# Designing a Nanobody Against a DUF3892 Domain-Containing Protein

The target is a DUF3892 domain-containing protein from Lactobacillaceae, and the binder is a nanobody; each chain is numbered sequentially from its first residue.

Target sequence: MSENVFFNPGQAVASSFDYHEAYVAAKIYRQKNNHELLLVQEKGTGKPYYVFDAAATKDNNQPTKNYHLVNRLK
Starting nanobody, the first working design: QVQLQESGGGLVQAGGSLRLSCAASGSISRFDLLGWYRQAPGKEREFVAAIFKGLPDEYADSVKGRFTISRDNAKNTVYLQMNSLKPEDTAVYYCAVARWDGTVRFYWGQGTQVTVSS

A model of the two together, with the target as the first chain:
């Protein structure tokens, strides 16, 4: 069962087409900032993985995108 | 900037062993990740092993029990001990390090070829 989450793409703290690169970035970022991070992927073939801070604001003028949650790093 | 140079690759019979080295141009103690990745022809690069600062080491399932990552901070070198090698381990092996400096930044070596013959 996949969970859908919505973020402004410009709020990503890391991205990579390689899952493990995104995962490493998320682990390091989480350790440095002590924030919950979401590792996500846009629906579709060949989409990169993104890392978002779970607390990222969604109030700017940029449209959000729908991502499915791949991993949660608490 | 850091530069990474892998060495120790070569041709080995199945069941054999090799030890890869990754020499860094600067201190490796400042990195948050020290790691090894590999890429076989026609395949995507895959994770092999990593040392995380302040976290447990990690290994790909396919290499657990056979490969051991280690480091020597005095020599600024990362190692990969590869035992019980299989033809499926044939690939170019890349050293990588990652560091936080406001974002996470990866630095990659040029790779060393490992060929395991049956």
């Amino acid at each position: 069962m996949s969970e859908n989450v919505f973020f402004n793409p410009g709020q990503a703290v890391a991205s990579s087409f390689d899952y493990h690169e995104a995962y490493v970035a998320a682990k390091i970022y989480r350790q440095k900032n002590n924030h919950e991070l979401l590792l996500v992927q846009e629906k579709g073939t060949g989409k990169p993985y993104y890392v978002f801070d779970a607390a990222a604001t969604k109030d700017n003028n940029q449209p959000t995108k729908n991502y499915h949650l791949v991993n949660r790093l608490k | 900037q850091v530069q990474l140079q892998e060495s120790g690759g070569g041709l080995v019979q199945a069941g054999g062993s090799l030890r890869l080295s990754c020499a860094a141009s600067g201190s490796i103690s400042r990195f948050d990740l020290l790691g090894w990745y590999r890429q076989a022809p026609g395949k995507e690069r895959e994770f092999v092993a990593a040392i995380f600062k302040g976290l447990p080491d990690e290994y790909a399932d396919s290499v657990k029990g056979r490969f051991t990552i280690s480091r020597d901070n005095a020599k600024n070198t990362v190692y990969l001990q590869m035992n019980s090698l299989k033809p499926e381990d044939t690939a170019v092996y890349y050293c990588a390090v990652a560091r936080w400096d406001g974002t996470v930044r990866f630095y990659w070596g040029q790779g060393t070829q490992v060929t395991v013959s049956s």

The structures and binding effects described here are all computed estimates, not measurements, and would need experimental confirmation.

## 1. W100F

This is the W100F mutant, and its binding is predicted to be on par with that of the working design, which stays unchanged. Trp100, in CDR3, packs against the target's Ile28, Tyr29 and Lys32. Phe100 packs against the same three. Both side chains are large and aromatic, which probably explains why the exchange costs so little.

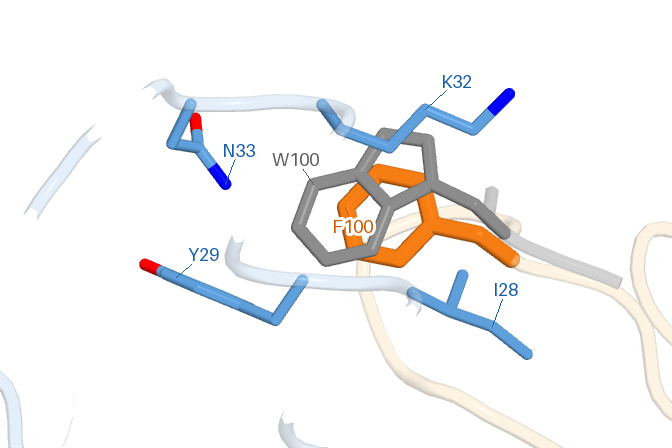
Close-up of W100F beside target residues Ile28, Tyr29, Lys32 and Asn33, with the old side chain in gray, the new one in orange and the target in blue. Throughout, dashed lines are the polar contacts of just the one model drawn; only those that persist from model to model count as bonds in the text.

## 2. F106A

When F106A is introduced, the complex is predicted to be much weaker, and the edit is dropped. Phe106, also in CDR3, packs on the target's Glu21 and Val24. With Ala106 the model finds no placement it trusts, so there are no new contacts to compare. Alanine is far smaller than phenylalanine, and the likely loss is the apolar surface that covered Val24.

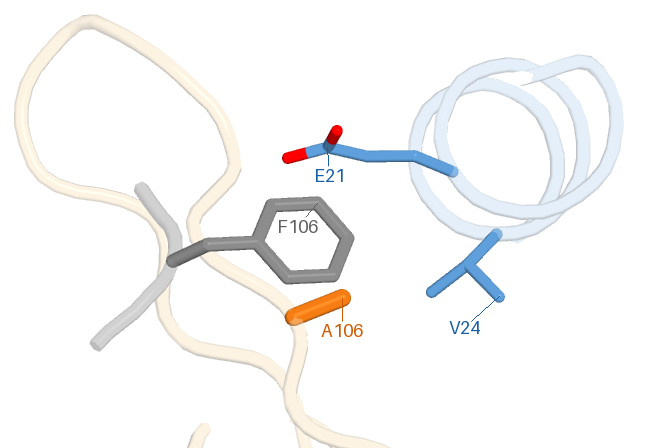
Close-up of F106A beside target residues Glu21 and Val24.

## 3. G54T + L55S + E58W

The predicted change in binding for G54T + L55S + E58W is a large decrease, so the working design stands. All three positions lie in CDR2. Gly54 only grazes the target's Gln31, while Leu55 packs on it. Glu58 does more: it hydrogen-bonds to and packs on Tyr23, and forms a salt bridge with Lys27. The mutant yields no reliable pose. Tryptophan has no charge to offer Lys27, which may matter most, but the three edits cannot be separated.

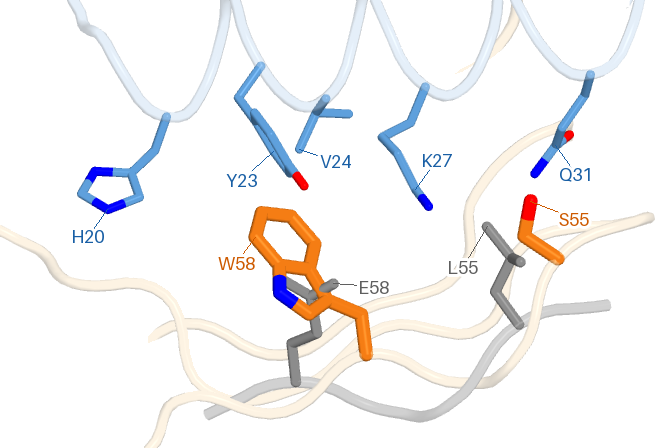
Close-up of L55S and E58W beside target residues His20, Tyr23, Val24, Lys27 and Gln31.

## 4. L33F + G102N

From what the model says, L33F + G102N likely enhances binding, and the mutant becomes the working design. Leu33, in CDR1, packs on the target's Val24, and Phe33 does the same. Position 102, in CDR3, has no steady target contact with either residue. A larger apolar side chain over Val24 could account for the gain, though the listed contacts do not prove it, and a contribution from Asn102 cannot be excluded.

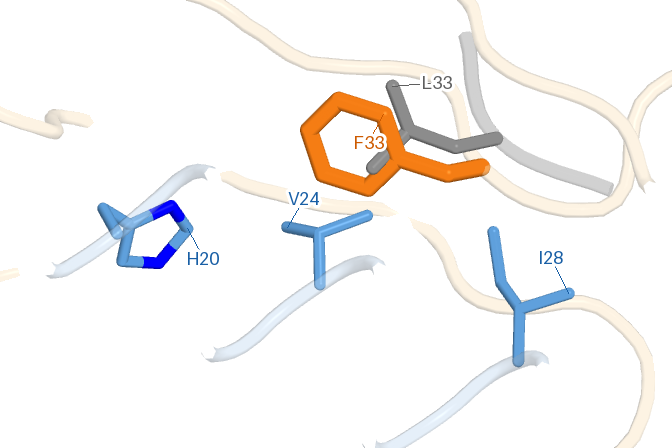
Close-up of L33F beside target residues His20, Val24 and Ile28.

## 5. F52Y + L55V + F106W

The F52Y + L55V + F106W mutant is predicted to bind more weakly than the working design, and it is not kept. Each edited residue holds its old partners: position 52 packs on the target's Val24 and Lys27, position 55 on Gln31, and position 106 on Glu21 and Val24. Elsewhere, Trp100 gains packing on Ile28, but the backbone of the binder's Lys53 loses its hydrogen bond to Gln31. That loss may contribute; the contacts do not say which edit is responsible.

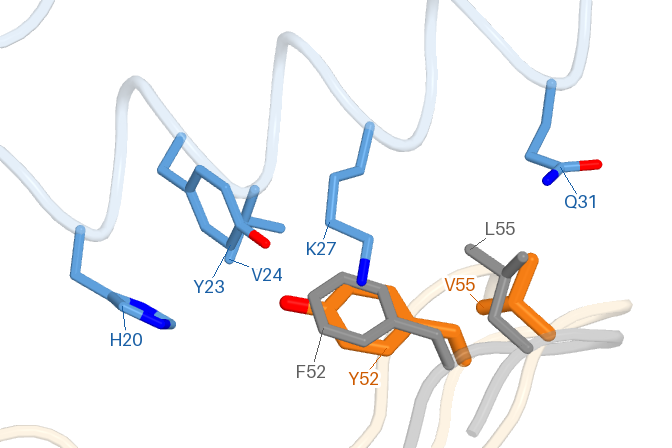
Close-up of F52Y and L55V beside target residues His20, Tyr23, Val24, Lys27 and Gln31.

## 6. L55I + F106Y

With L55I + F106Y in place, the complex is predicted to be weaker, and the working design is retained. Tyr106 still packs on the target's Glu21 and Val24, and its side chain adds a hydrogen bond to the backbone of Glu21. Ile55, however, only grazes Lys27 and Gln31, where Leu55 packed on Gln31. The thinner CDR2 contact is a plausible reason for the loss, and the added hydrogen bond evidently does not make up for it.

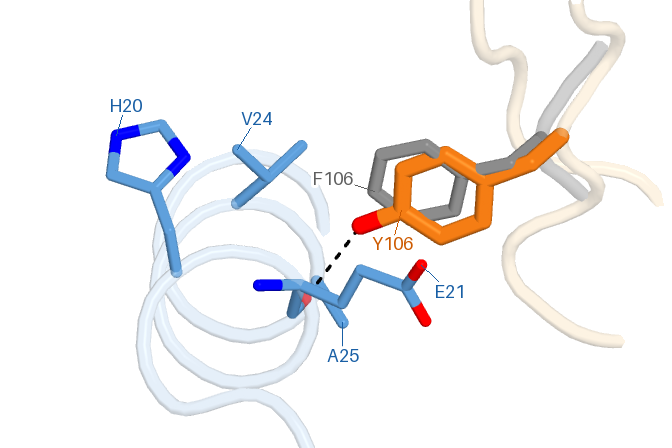
Close-up of F106Y beside target residues His20, Glu21, Val24 and Ala25.

## 7. E58Y + W100Q

For E58Y + W100Q, the model predicts a large decrease in binding, and neither edit is carried forward. Glu58 pairs with the target's Lys27 and both packs on and hydrogen-bonds to Tyr23, while Trp100 packs on Tyr29 and Lys32. The mutant has no dependable pose. Tyrosine lacks the negative charge that suits Lys27, and glutamine lacks an aromatic ring; either change, or both, could be at fault.

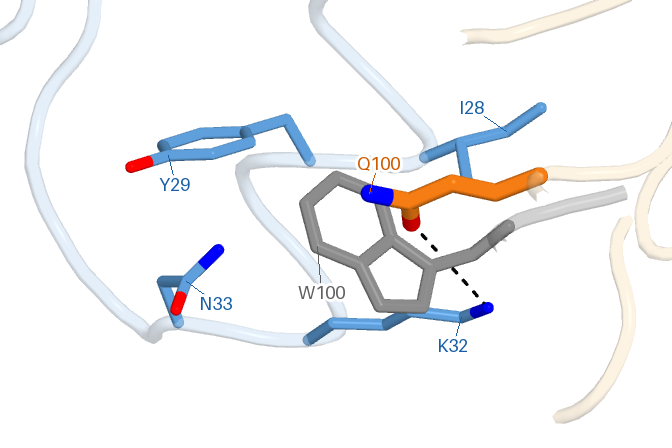
Close-up of W100Q beside target residues Ile28, Tyr29, Lys32 and Asn33.

## 8. V104F

From what the model says, V104F likely enhances binding, and it enters the working design. Val104, in CDR3, packs on the target's Ala25 and Ile28; Phe104 packs on Glu21, Val24 and Ala25. Around it, Phe52 gains Ile28, Trp100 gains Val13, and the backbone of Arg45 gains a hydrogen bond to His20. In exchange, Tyr37 loses its hydrogen bond to His20, Phe47 its packing there, and the Lys53 backbone its bond to Gln31. The larger apolar side chain probably pays for these losses.

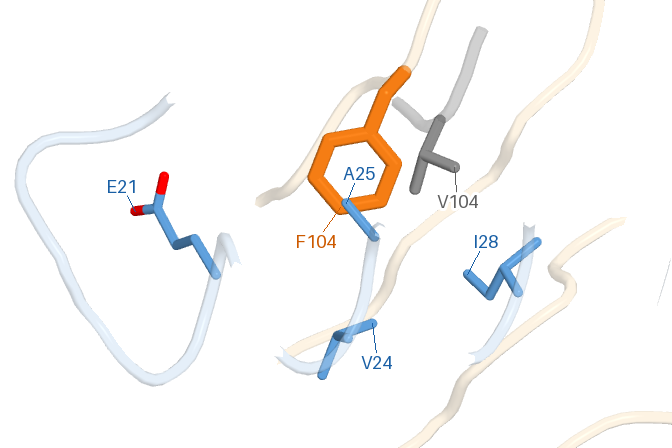
Close-up of V104F beside target residues Glu21, Val24, Ala25 and Ile28.

## 9. N102G + T103R + F106M

The mutant here is N102G + T103R + F106M, and its binding is predicted to be weaker than that of the working design, which is kept. Positions 102 and 103 have no steady target contact before or after. Met106 still packs on the target's Glu21 and Val24, and Phe104 gains Ile28. Methionine is apolar but not aromatic, which may make it a poorer fit, yet the contacts alone do not explain the result.

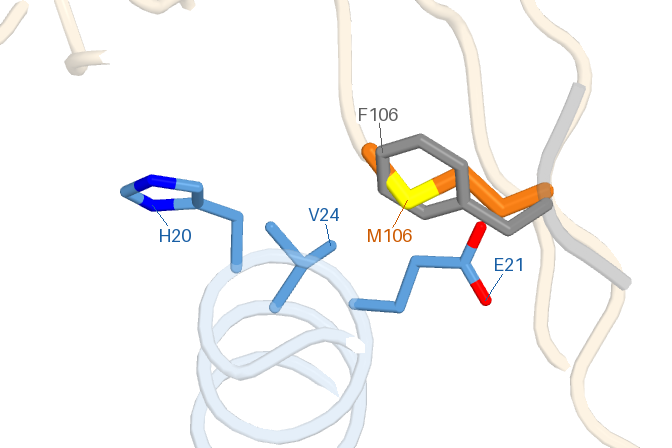
Close-up of F106M beside target residues His20, Glu21 and Val24.

## 10. W100Y + F104M + F106G

When W100Y + F104M + F106G is introduced, the complex is predicted to be much weaker, and the working design does not change. Trp100 packs on the target's Val13, Ala25, Ile28 and Tyr29, with a backbone hydrogen bond to Lys32. Phe104 covers Glu21, Val24 and Ala25, and Phe106 covers Glu21 and Val24. No confident arrangement survives the edits. Glycine has no side chain with which to replace Phe106, a likely part of the damage, though not separable from the rest.

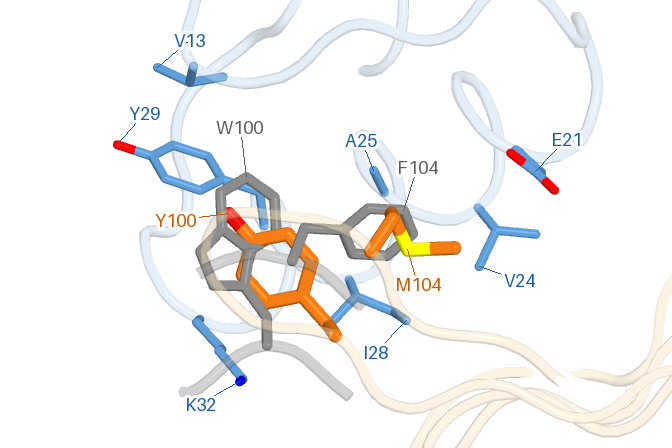
Close-up of W100Y and F104M beside target residues Val13, Glu21, Val24, Ala25, Ile28, Tyr29 and Lys32.

## 11. F106N

The predicted effect of F106N on binding is a large decrease, and the working design keeps Phe106. That residue packs on the target's Glu21 and Val24; with Asn106 the model cannot place the complex reliably. Asparagine is smaller and polar, so it is probably a poor partner for apolar Val24. As a single edit, this ties the loss to position 106 itself.

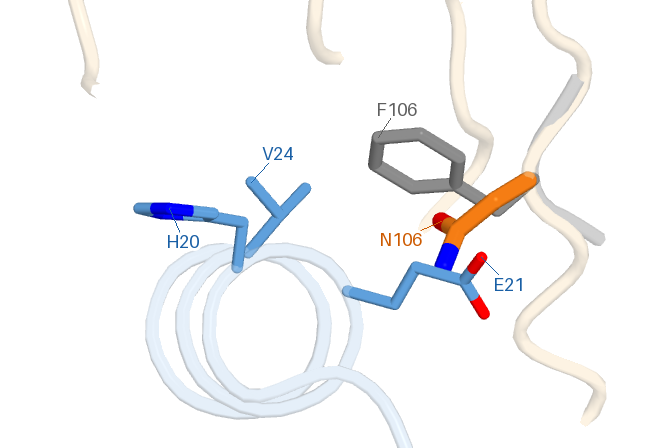
F106N laid onto the earlier design's pose, beside target residues His20, Glu21 and Val24.

## 12. F33T + F106I

From what the model says, F33T + F106I likely diminishes binding severely, and both phenylalanines remain. Phe33 packs on the target's Val24, and Phe106 on Val24 and Glu21. The mutant gives no trustworthy pose. Threonine is smaller and more polar than phenylalanine, while isoleucine is apolar but has no ring. Both edits thus alter the cover over Val24, and their shares of the loss are unknown.

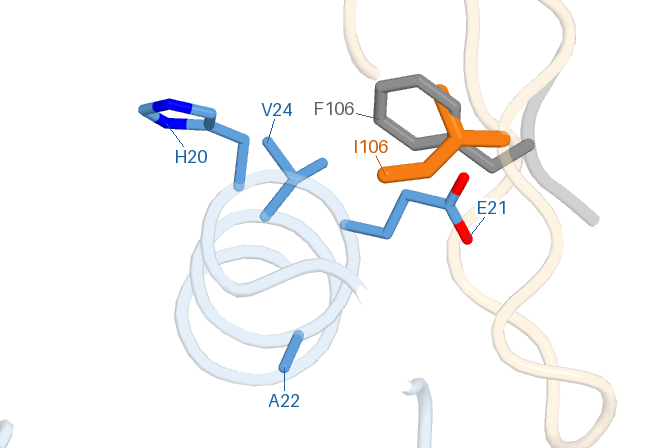
F106I laid onto the earlier design's pose, beside target residues His20, Glu21, Ala22 and Val24.

## 13. G54N + F104K

The G54N + F104K mutant is predicted to bind far more weakly than the working design, so it is set aside. Asn54 grazes the target's Gln31 just as Gly54 did. Lys104, by contrast, has no steady contact, where Phe104 packed on Glu21, Val24 and Ala25; Phe52 also loses Val24. A charged side chain is probably ill suited to this largely apolar patch, even with acidic Glu21 at its edge.

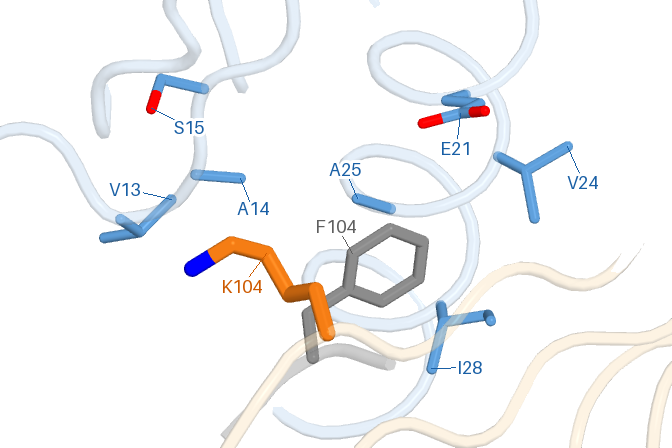
Close-up of F104K beside target residues Val13, Ala14, Ser15, Glu21, Val24, Ala25 and Ile28.

## 14. F104V + F106H

With F104V + F106H, the complex is predicted to be weaker, and the working design stays. Val104 returns to the target's Ala25 and Ile28. His106 packs on Glu21 and Val24, and its side chain hydrogen-bonds to the Glu21 backbone. Tyr37 and Phe47 regain His20, and Arg45 gains a salt bridge with Asp18 but loses its backbone bond to His20. Phe52 loses Ile28, and Trp100 loses Val13. Less apolar cover from the smaller Val104 may outweigh the polar gains.

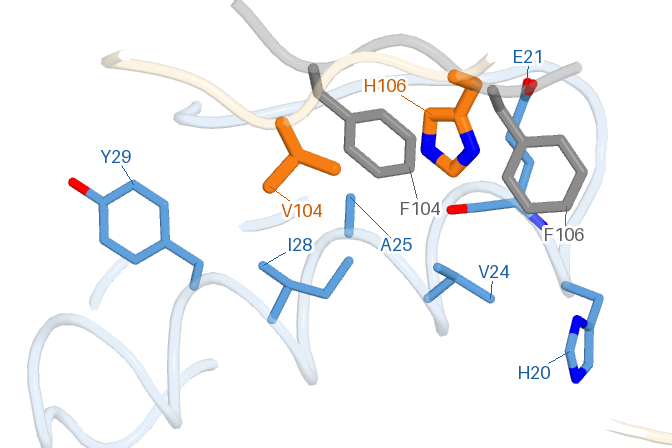
Close-up of F104V and F106H beside target residues His20, Glu21, Val24, Ala25, Ile28 and Tyr29.

## 15. T103R

The model predicts no real change in binding for T103R, and the working design is left as it was. Neither Thr103 nor Arg103, in CDR3, makes steady contact with the target. That absence fits the neutral result: a residue that does not touch the partner has little direct influence on it.

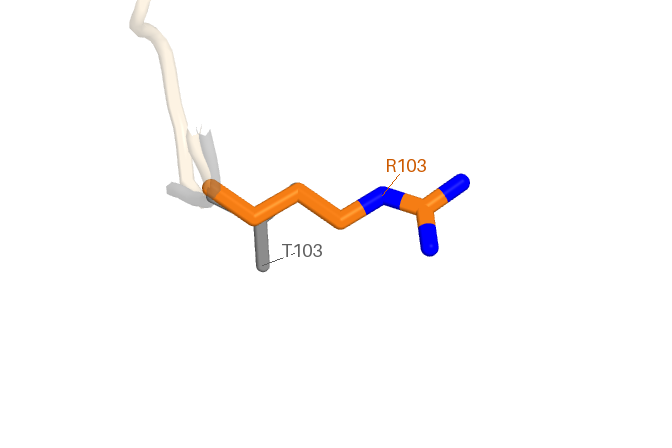
Close-up of T103R, with no target residue near enough to be drawn.

## 16. F52Q + L55H

From what the model says, F52Q + L55H likely diminishes binding by a wide margin, and CDR2 is left alone. Phe52 packs on the target's Val24, Lys27 and Ile28, and Leu55 on Lys27 and Gln31. The mutant has no confident pose. Both edits replace apolar side chains with polar ones, which probably suit Val24 and Ile28 less well.

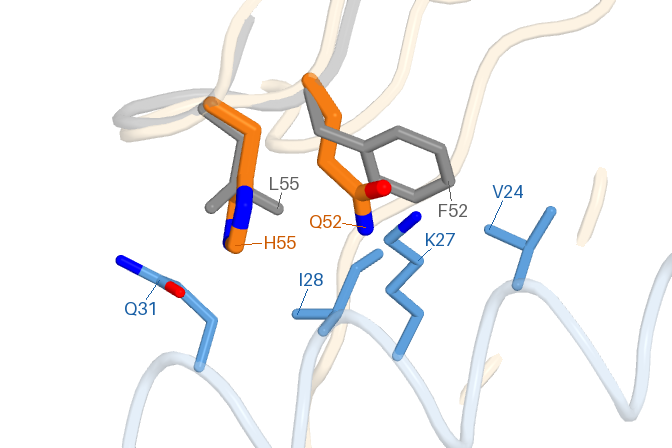
F52Q and L55H laid onto the earlier design's pose, beside target residues Val24, Lys27, Ile28 and Gln31.

## 17. W100F + D101S + T103R

This mutant carries W100F + D101S + T103R, and its binding is predicted to be stronger than that of the working design, which it replaces. Phe100 packs on the target's Ala14, Ala25, Ile28 and Tyr29, trading Val13 for Ala14 and keeping the backbone hydrogen bond to Lys32. Ser101 now grazes Lys32; Arg103 touches nothing steadily. Removing the negative charge of Asp101 has no obvious benefit near Lys32, so the contacts leave the source of the gain open.

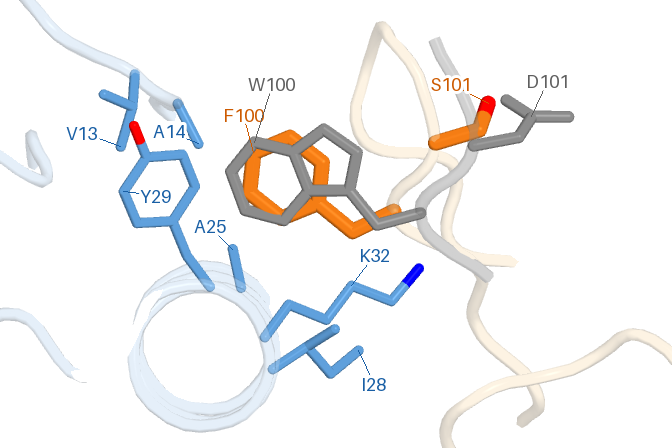
Close-up of W100F and D101S beside target residues Val13, Ala14, Ala25, Ile28, Tyr29 and Lys32.

## 18. D32E + A98M

When D32E + A98M is introduced, the complex is predicted to be much weaker, and the edits are discarded. In CDR1, Glu32 keeps both the packing on the target's Ile28 and the salt bridge with Lys32. In CDR3, Ala98 grazes Val24 and Ile28, whereas Met98 packs on Ile28. Phe104 gains Ala14 and Ile28, but Phe100 loses Ala14 and Ala25, and Phe52 loses Val24. The bulkier Met98 may disturb its neighbors, though D32E is not cleared.

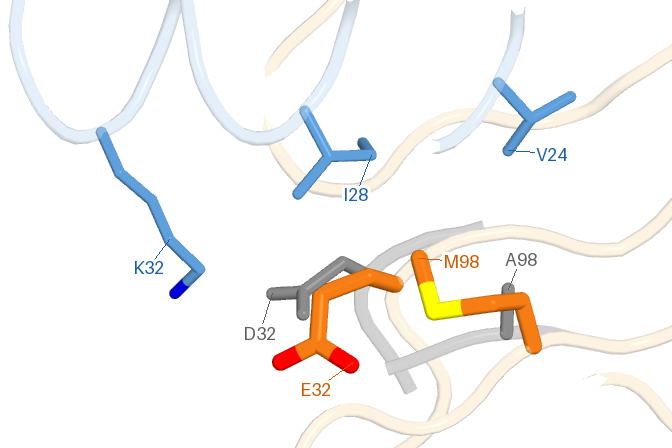
Close-up of D32E and A98M beside target residues Val24, Ile28 and Lys32.

## 19. F100Y + S101N

The predicted change in binding for F100Y + S101N is a decrease, and the working design is kept. Tyr100 holds the target's Ile28 and Tyr29 and the backbone hydrogen bond to Lys32, but loses Ala14 and Ala25. Asn101 no longer grazes Lys32. Tyrosine's added hydroxyl makes it more polar, perhaps less welcome beside the two alanines.

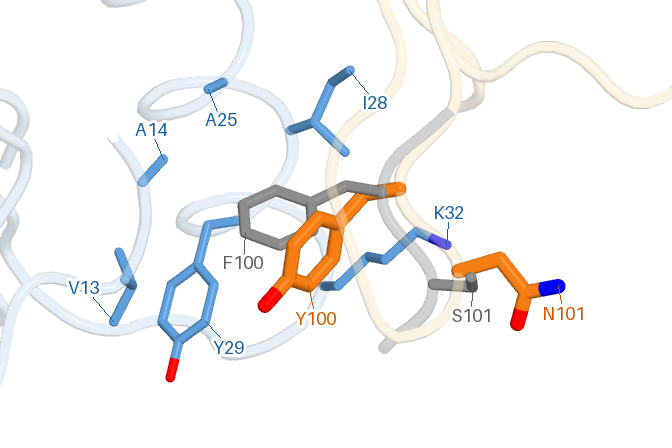
Close-up of F100Y and S101N beside target residues Val13, Ala14, Ala25, Ile28, Tyr29 and Lys32.

The best design overall is therefore the one from the seventeenth trial, carrying L33F + W100F + D101S + G102N + T103R + V104F. It is predicted to bind far more strongly than the starting nanobody.

Final sequence: QVQLQESGGGLVQAGGSLRLSCAASGSISRFDFLGWYRQAPGKEREFVAAIFKGLPDEYADSVKGRFTISRDNAKNTVYLQMNSLKPEDTAVYYCAVARFSNRFRFYWGQGTQVTVSS

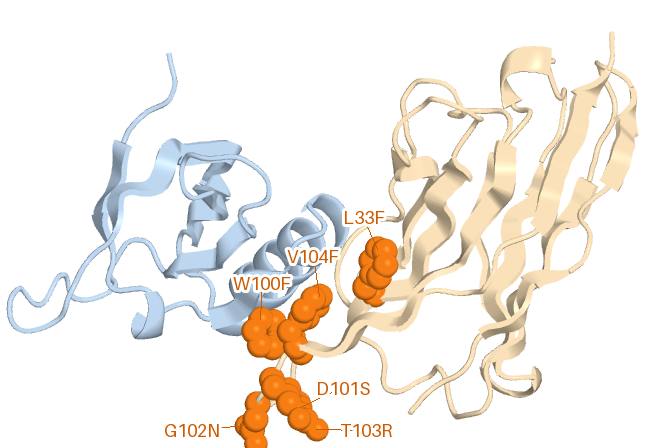
The whole final complex, with the target in pale blue, the binder in pale orange and the side chains that differ from the start as orange spheres.

## What this target wants from a binder

The predictions favor an apolar, largely aromatic surface against the target's Val24, Ala25 and Ile28, framed by charges that match its lysines.

Position 106 calls for phenylalanine. Alanine and asparagine alone are each predicted to be very costly, and no other replacement appears in a better mutant, though those came with other edits. Polar contacts to Glu21 do not rescue tyrosine or histidine there. Position 104 favors phenylalanine over valine, and lysine is best avoided. Position 100 wants an aromatic: tryptophan and phenylalanine are interchangeable in the starting design, while tyrosine and glutamine appear only in weaker mutants.

Phenylalanine at 33 comes with a gain shared with Asn102, so its own value is likely rather than shown. In CDR2, Phe52 and Leu55 are best kept, since every mutant that alters them is predicted to be weaker, always with other edits present. Glu58 offers Lys27 a matching charge, and both mutants that remove it fare badly. Asp32 does the same for Lys32; its one replacement, glutamate, was tested only beside A98M.

Position 103 makes no steady contact, and arginine alone changes little there, so it is a poor place to look for direct gains. The main things to avoid are small or polar side chains where the binder covers Val24, and the loss of negative charge opposite Lys27.